The target is a DUF3310 domain-containing protein from Veillonella caviae.

Target sequence: MSDAVNHPSHYNQGAIEVIDFIEDRGFNFNVGNAVKYICRAPYKGKYVEDLQKAVFYLKRQRELNSKKKHKIGHLDVYDFAKHLPERLRIVIFIIDDISITNKIGRYYDMAIENLQEEIKIVQEDK

Starting nanobody, numbered sequentially: QVQLQESGGGLVQPGGSLRLSCTASESISGFLSVGWYRQISGKERELVARIRIESGIEDYSDSVKGRFTITRDNTKNTVYLQMNSLKRGDTAVYYCNALERSGSIYHEIWGQGTQVTVSS

Computed backbone of the complex, before any changes:
Amino acid sequence: MSDAVNHPSHYNQGAIEVIDFIEDRGFNFNVGNAVKYICRAPYKGKYVEDLQKAVFYLKRQRELNSKKKHKIGHLDVYDFAKHLPERLRIVIFIIDDISITNKIGRYYDMAIENLQEEIKIVQEDK
Amino acid sequence: QVQLQESGGGLVQPGGSLRLSCTASESISGFLSVGWYRQISGKERELVARIRIESGIEDYSDSVKGRFTITRDNTKNTVYLQMNSLKRGDTAVYYCNALERSGSIYHEIWGQGTQVTVSS
Repeated sequence: MSDAVNHPSHYNQGAIEVIDFIEDRGFNFNVGNAVKYICRAPYKGKYVEDLQKAVFYLKRQRELNSKKKHKIGHLDVYDFAKHLPERLRIVIFIIDDISITNKIGRYYDMAIENLQEEIKIVQEDK
Repeated sequence: QVQLQESGGGLVQPGGSLRLSCTASESISGFLSVGWYRQISGKERELVARIRIESGIEDYSDSVKGRFTITRDNTKNTVYLQMNSLKRGDTAVYYCNALERSGSIYHEIWGQGTQVTVSS
């Protein structure tokens, strides 16, 4: 148990730790927190609450109107996000594409919109 | 709903080549990405190659770099995977994957998969 948490096997989990991905991409405080909450939402029993926190941080970043791209990095975004539910995986891909787009504000808007759609779906299905 | 149709799989000897095709039923110009994943028997699905549509940046897994090449033909809404120097370890079901847009929301679409078998 503890070895799997501290030193996960490439073959069993293939998991890239959230902090390693954040550092690899040079995410700032807002984006790093958004990614953290997206990744923990399926596992902490506060799914909607965690996604709302991710939306909060993405909105703060969006309001800065920064044109700064993320680093491209070397860790693979699919290997990082592949175990997430589909819409959360897609949001991570959108955030990651900010490293390469000239439409930075639009990509933050897309990430927020897709998170809000997931929240809406989960709340309406209840 | 967008559909992805794969073709080009089959049986090939080690060292051989195959070219996979994935054709979308709609334009791919608005997609975030189109690419290929594979599932080797008994393992999780893994990235093979992906094109990020806006930038044209190609991502490859380390296991295929230098041997496989992903390309696209926007006029045919098709993405190709050229697989050279095939090894027995490349035997897998290969899936096309797209992140396509429906209105303002993106969705992940998978093809049905095509078998590639590298055996003498």

All structures and binding changes here are computed predictions, not measurements.

Does a variant with serine 33 to glutamine and leucine 99 to proline gain or lose predicted affinity? The binder's Ser33, in CDR1, has no steady contact, while Leu99, in CDR3, rests on target Phe93.

Result: It gains predicted affinity and becomes the incumbent, carrying both substitutions forward. Pro99 meets target Ile90 as well as Phe93, and Gln33 grazes Phe93 and Asp97. The binder's Leu32 and Tyr106 also pick up Phe93 and Ile94, respectively. Fuller coverage of this hydrophobic patch may explain the gain, though neither substitution can be credited alone.

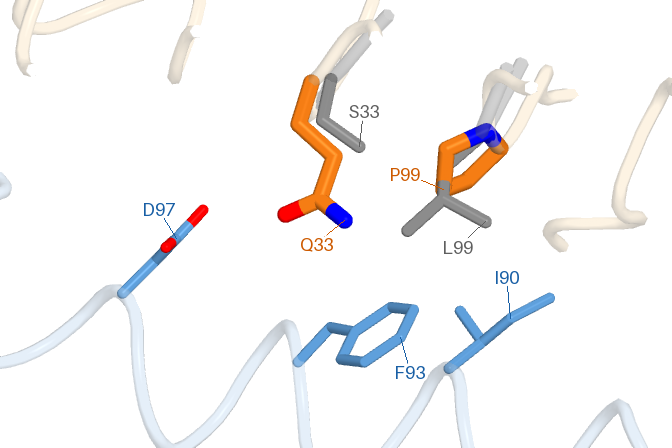
Leucine 99 to proline and serine 33 to glutamine near target Ile90, Phe93 and Asp97, with old side chains gray, new ones orange and target residues blue. These views use one predicted model apiece and draw its polar contacts as dashes; the discussion ignores those that don't recur across predictions.

Are glutamine 33 to aspartate and serine 104 to arginine expected to make the binder less effective? Gln33 skims target Phe93 and Asp97, and Ser104, in CDR3, hydrogen-bonds to Glu113 and, through the backbone, Asn114.

Result: Yes, far less effective in the prediction, so the incumbent stays. Arg104 forms a salt bridge with Glu113, but Asp33 makes no steady contact, and the binder's Arg50 loses its bridge to target Asp76. A negative charge near Asp97 may be unwelcome, although either substitution could be responsible.

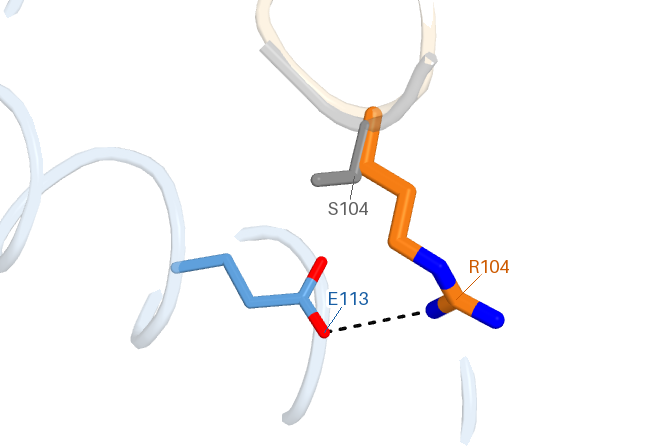
Serine 104 to arginine beside target Glu113.

How would you describe the impact of proline 99 to isoleucine? Pro99 lies against target Ile90 and Phe93.

Result: Strongly positive, as modelled, and this variant becomes the incumbent. Ile99 touches the same residues, so the contacts alone don't explain the gain. Replacing proline restores a backbone NH and lifts a conformational constraint, which may let CDR3 settle better.

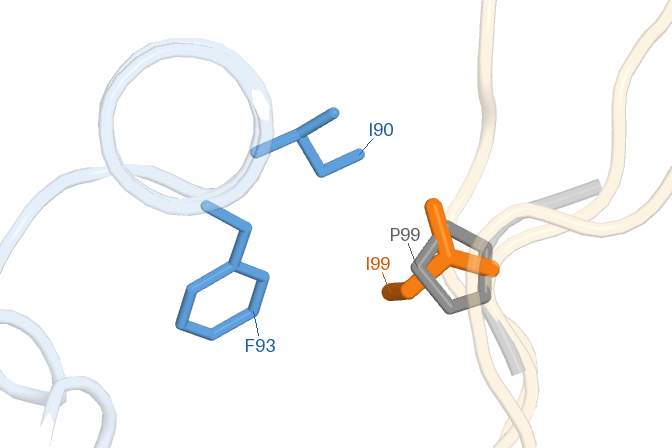
Proline 99 to isoleucine against target Ile90 and Phe93.

Does arginine 52 to valine do anything to modelled binding? Arg52, in CDR2, forms salt bridges with target Asp96 and Asp97 and leans on Ile100.

Result: Yes, it greatly weakens predicted binding. Val52 keeps only Ile100. The binder's Arg50 switches from Asp76 to Asp97, and its Leu32 and Ser55 lose contact with Phe93 and Ile100, respectively. The aspartate pair probably needs a long, positive side chain here.

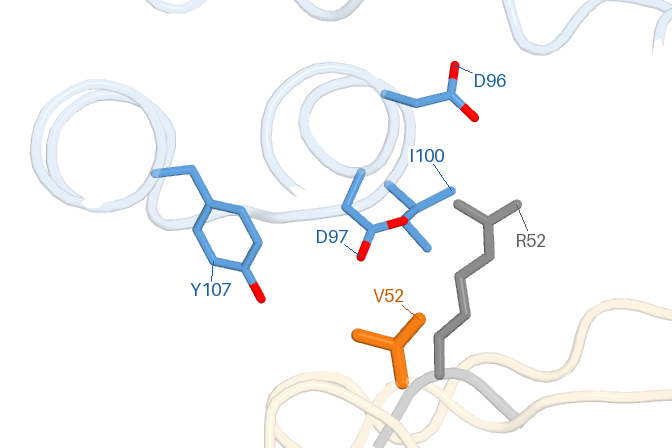
Arginine 52 to valine with target Asp96, Asp97, Ile100 and Tyr107.

Is computed affinity gained or lost with isoleucine 105 to leucine plus tyrosine 106 to phenylalanine? In CDR3, Ile105 sits against target Asn114 and Glu117. Tyr106 covers Ile90, Ile94 and Met110, with backbone hydrogen bonds to Arg87 and Asn114.

Result: Neither; predicted affinity is about the same, and the incumbent stays. All these contacts survive, suggesting that the ring at 106 matters more than its hydroxyl.

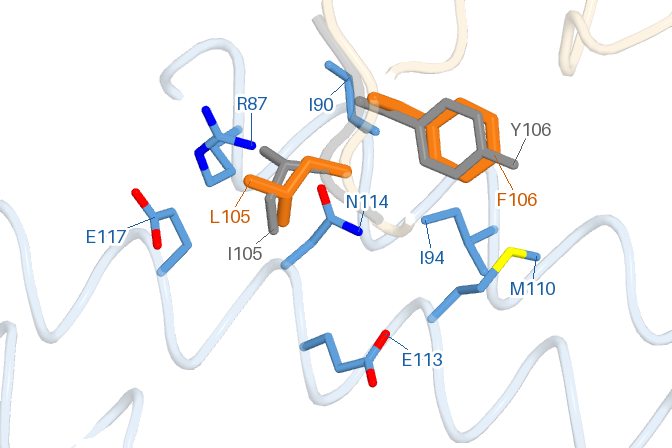
Tyrosine 106 to phenylalanine and isoleucine 105 to leucine among target Ile90, Ile94, Met110, Asn114 and Glu117.

As modelled, do serine 104 to threonine and isoleucine 105 to leucine render the binder less effective? Ser104 makes a backbone hydrogen bond to target Asn114, and Ile105 touches Asn114 and Glu117.

Result: No; it is predicted to be about equally effective and is not kept. Leu105 retains both partners, while Thr104 only brushes Glu113 and Asn114. The hydrogen bond at 104 appears dispensable.

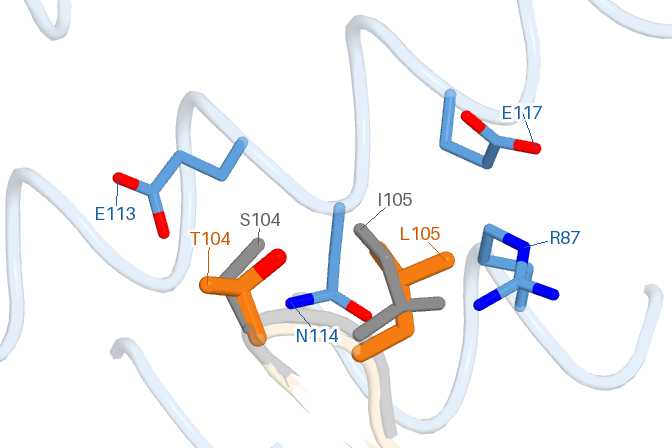
Isoleucine 105 to leucine and serine 104 to threonine near target Glu113, Asn114 and Glu117.

What is the impact of isoleucine 99 to glutamine? Ile99 nestles against target Ile90 and Phe93.

Result: Negligible, according to the prediction, so Ile99 stays. Gln99 meets both residues, perhaps through its methylene groups, and the binder's Gln33 now presses on Phe93 and hydrogen-bonds to Asp97. Position 99 seems not to require a fully hydrophobic side chain, though those added contacts may be compensating.

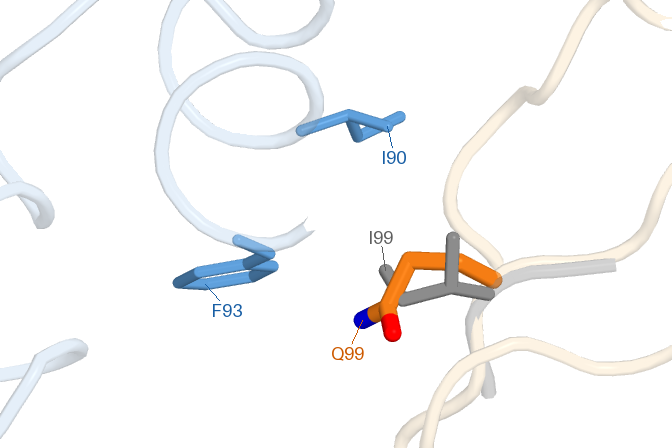
Isoleucine 99 to glutamine against target Ile90 and Phe93.

Do glutamate 54 to glutamine and tyrosine 106 to histidine change predicted binding at all? Glu54, in CDR2, lies against target Lys103 and Tyr107, forming a salt bridge with the lysine and hydrogen bonds with Thr101 and Tyr107. Tyr106 covers Ile90, Ile94 and Met110.

Result: Yes, they weaken computed binding. Gln54 keeps only a faint touch on Tyr107, and His106 adds a hydrogen bond to Asn114 but loses Ile94. The binder's Leu32, Arg50 and Arg52 also shed contacts. The missing charge, the smaller polar ring or both could be the cause.

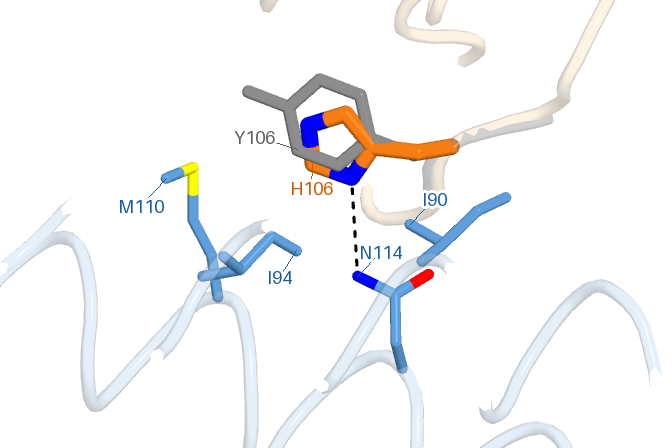
Tyrosine 106 to histidine with target Ile90, Ile94, Met110 and Asn114.

Tell me whether the leucine 32 to isoleucine variant gains or loses modelled affinity. Leu32, in CDR1, fits among target Phe93, Ile94 and Tyr107.

Result: It loses a great deal of predicted affinity. Ile32 reaches only Ile94, and the binder's Arg50, Arg52 and Glu54 each lose a contact. The two side chains are isomers, so shape is the likely issue: branching next to the backbone seems to spoil the fit.

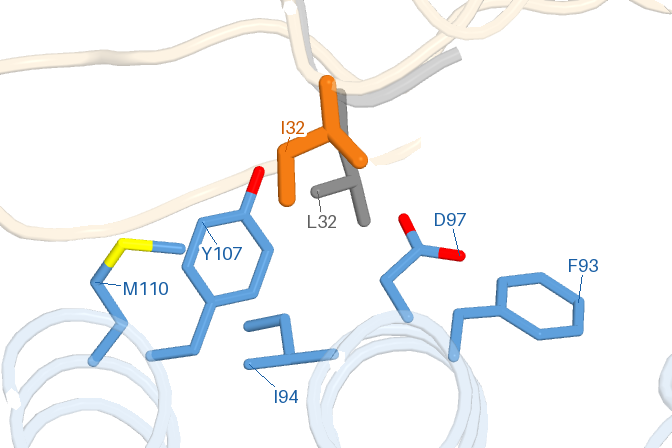
Leucine 32 to isoleucine among target Phe93, Ile94 and Tyr107.

Is the binder expected to be less effective with leucine 32 to glutamine and glutamate 54 to aspartate? Leu32 contacts target Phe93, Ile94 and Tyr107, and Glu54 engages Thr101, Lys103 and Tyr107.

Result: Yes, it is predicted to be far less effective. Gln32 trades its hydrophobic contacts for a hydrogen bond to Asp97. The shorter Asp54 keeps the Lys103 salt bridge and Tyr107 hydrogen bond but loses Thr101 and its close packing. Leaving the hydrophobic patch uncovered is a plausible cause, though the two effects can't be separated.

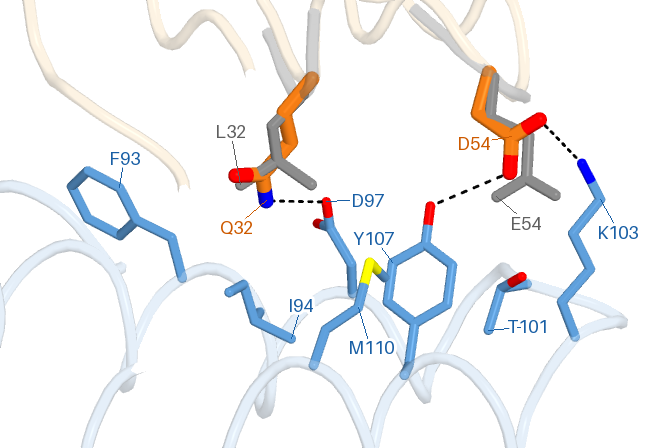
Glutamate 54 to aspartate and leucine 32 to glutamine near target Phe93, Ile94, Asp97, Lys103 and Tyr107.

How would you describe the impact of serine 104 to tryptophan with isoleucine 105 to leucine? Ser104 bonds through the backbone to target Asn114, and Ile105 rests on Asn114 and Glu117.

Result: Negligible, as computed, and the incumbent stands. The contacts are unchanged despite the large indole, which probably points away from the target. Bulk at 104 is therefore an unlikely explanation for the earlier loss with Asp33 and Arg104.

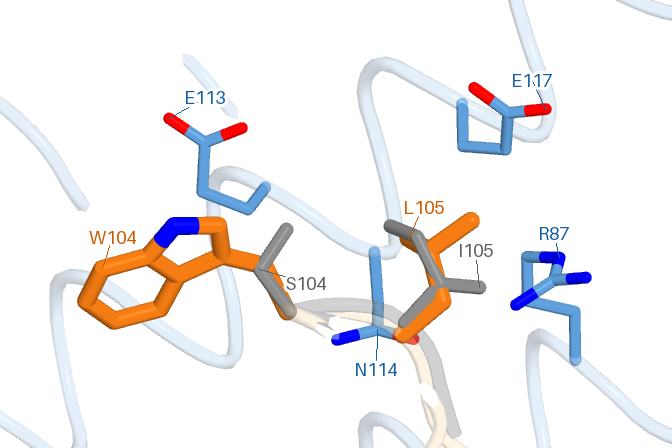
Isoleucine 105 to leucine and serine 104 to tryptophan near target Glu113, Asn114 and Glu117.

Does isoleucine 105 to tyrosine do anything to computed binding? Ile105 lies along target Asn114 and Glu117.

Result: Yes, it weakens predicted binding. Tyr105 keeps both partners, adds Glu113 and hydrogen-bonds to Glu117, so the contacts don't account for the loss. A compact aliphatic side chain may simply sit more comfortably against this helix.

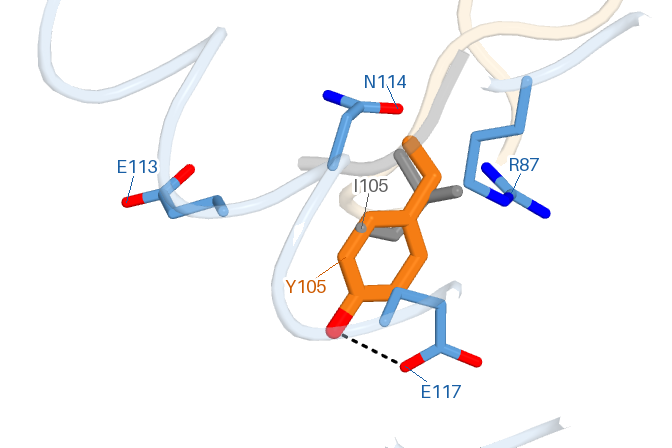
Isoleucine 105 to tyrosine beside target Glu113, Asn114 and Glu117.

Will glutamate 108 to glycine raise or lower predicted affinity? Glu108, in CDR3, forms a salt bridge with target Arg89. It also lies against the like-charged Glu86, to which it makes a backbone hydrogen bond.

Result: It lowers predicted affinity. Only the backbone bond remains, and the binder's Leu32, Arg52 and Ser55 lose contacts too. The bridge and packing apparently outweigh any repulsion from Glu86.

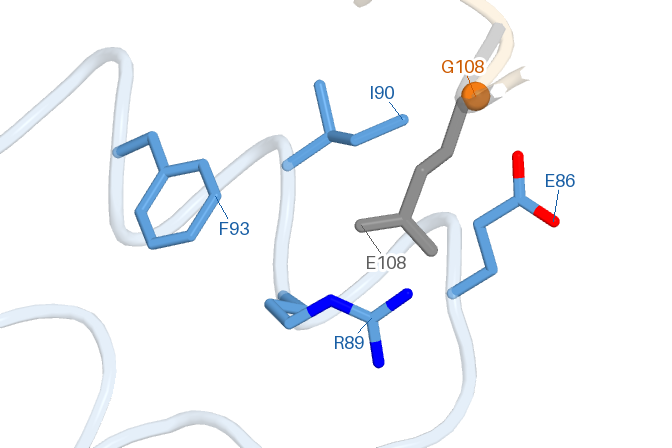
Glutamate 108 to glycine near target Glu86 and Arg89.

Is glutamate 108 to leucine predicted to render the binder less effective? Again the starting point is a glutamate that pairs with target Arg89 and rests on Glu86.

Result: Yes, far less effective, as modelled. Leu108 preserves the Glu86 packing and backbone bond but cannot pair with Arg89. Both replacements thus point to the salt bridge. Leucine may pay an extra price for placing a hydrophobic group among charges.

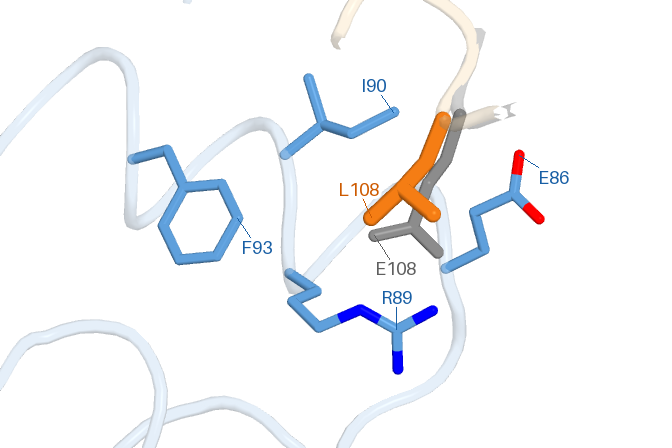
Glutamate 108 to leucine near target Glu86 and Arg89.

What impact do arginine 52 to glycine and isoleucine 105 to leucine have? Arg52 holds target Asp96, Asp97 and Ile100, while Ile105 meets Asn114 and Glu117.

Result: Strongly negative, in the prediction. Gly52 has no steady contact, the binder's Arg50 again moves to Asp97, and Leu105 exchanges Asn114 for Arg87. Since Leu105 is tolerated in other variants, losing the arginine is the likelier cause.

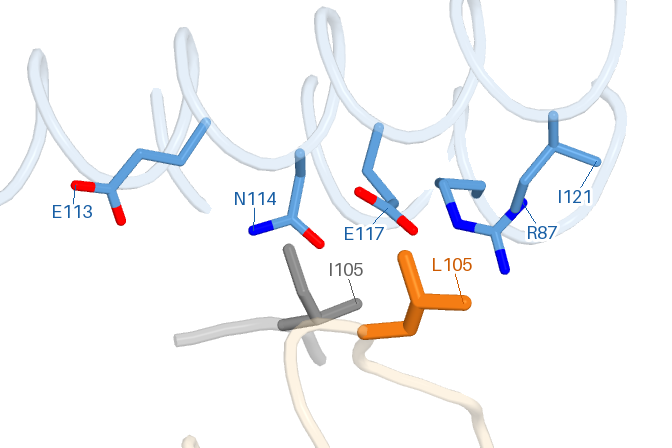
Isoleucine 105 to leucine near target Arg87, Asn114 and Glu117.

Do leucine 32 to phenylalanine and arginine 52 to leucine affect modelled binding at all? Leu32 touches target Phe93, Ile94 and Tyr107, and Arg52 bridges Asp96 and Asp97 beside Ile100.

Result: Yes, they are predicted to weaken it greatly. Phe32 swaps Phe93 for Met110, Leu52 lies on Asp97 and Ile100 without salt bridges, and the binder's Glu54 lets go of Tyr107. This fits the other losses at 52, but leaves the phenylalanine's own effect unknown.

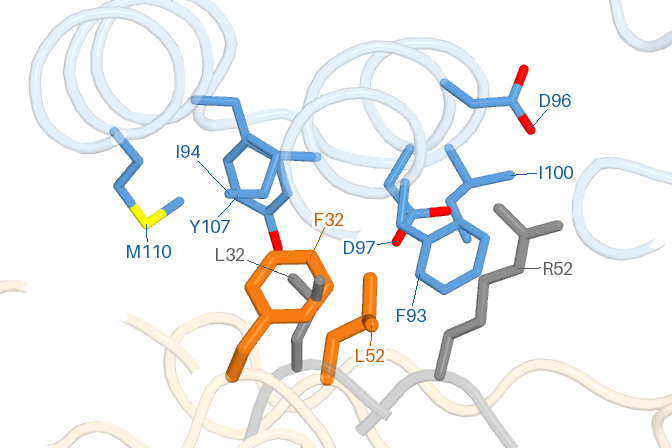
Leucine 32 to phenylalanine and arginine 52 to leucine among target Phe93, Ile94, Asp96, Asp97, Ile100, Tyr107 and Met110.

Does the phenylalanine 31 to tryptophan variant gain or lose computed affinity? Phe31, in CDR1, has no steady contact with the target.

Result: Neither; predicted affinity is about the same, and the incumbent stays. Trp31 makes no steady contact either, so its larger ring probably has nothing to act on.

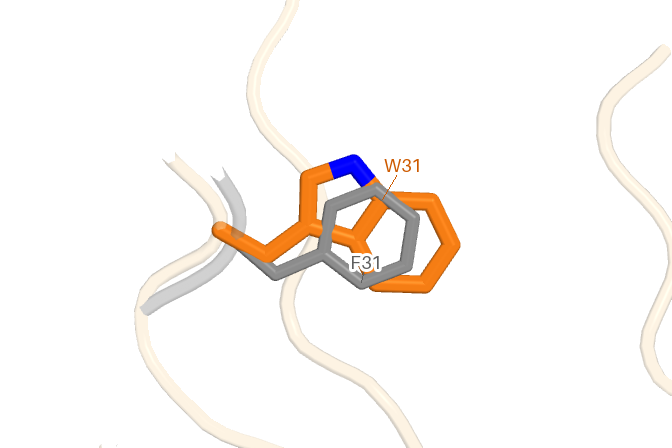
Phenylalanine 31 to tryptophan, with no target residue close enough to draw.

The best design carries serine 33 to glutamine and leucine 99 to isoleucine. It is predicted to bind far better than the starting nanobody, with a confidently modelled interface.

Final sequence: QVQLQESGGGLVQPGGSLRLSCTASESISGFLQVGWYRQISGKERELVARIRIESGIEDYSDSVKGRFTITRDNTKNTVYLQMNSLKRGDTAVYYCNAIERSGSIYHEIWGQGTQVTVSS

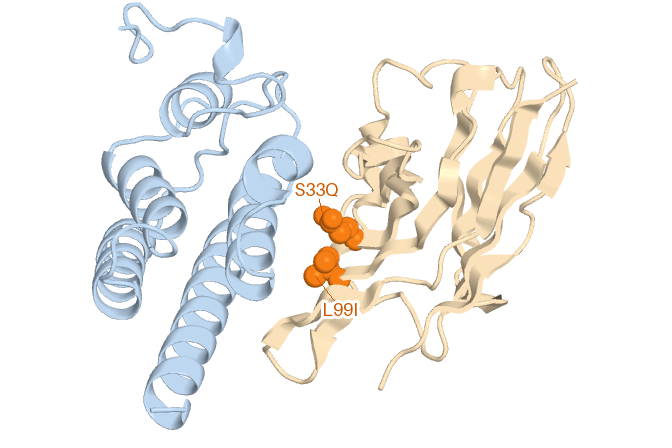
The final complex, with the target pale blue, the binder pale orange and side chains that differ from the start as orange spheres.

The predictions favor a binder that covers the target's hydrophobic patch of Ile90, Phe93, Ile94, Tyr107 and Met110. That means leucine at binder position 32, tyrosine or phenylalanine at 106, and isoleucine or glutamine at 99, with Gln33 alongside. Around the patch they favor matched charges: Arg52 for target Asp96 and Asp97, Glu108 for Arg89 and, less certainly, Glu54 for Lys103. The binder's Tyr37, Trp110, Glu44 and Arg50 also contact the target but remain untested. Positions 31 and 104 accept tryptophan without benefit, and 105 suits isoleucine or leucine.

The predictions argue against isoleucine at 32, proline at 99, tyrosine at 105, the pairing of Asp33 with Arg104, and removing the charge at 52 or 108. An added hydrogen bond or salt bridge is no guarantee of better predicted binding, especially when established contacts give way.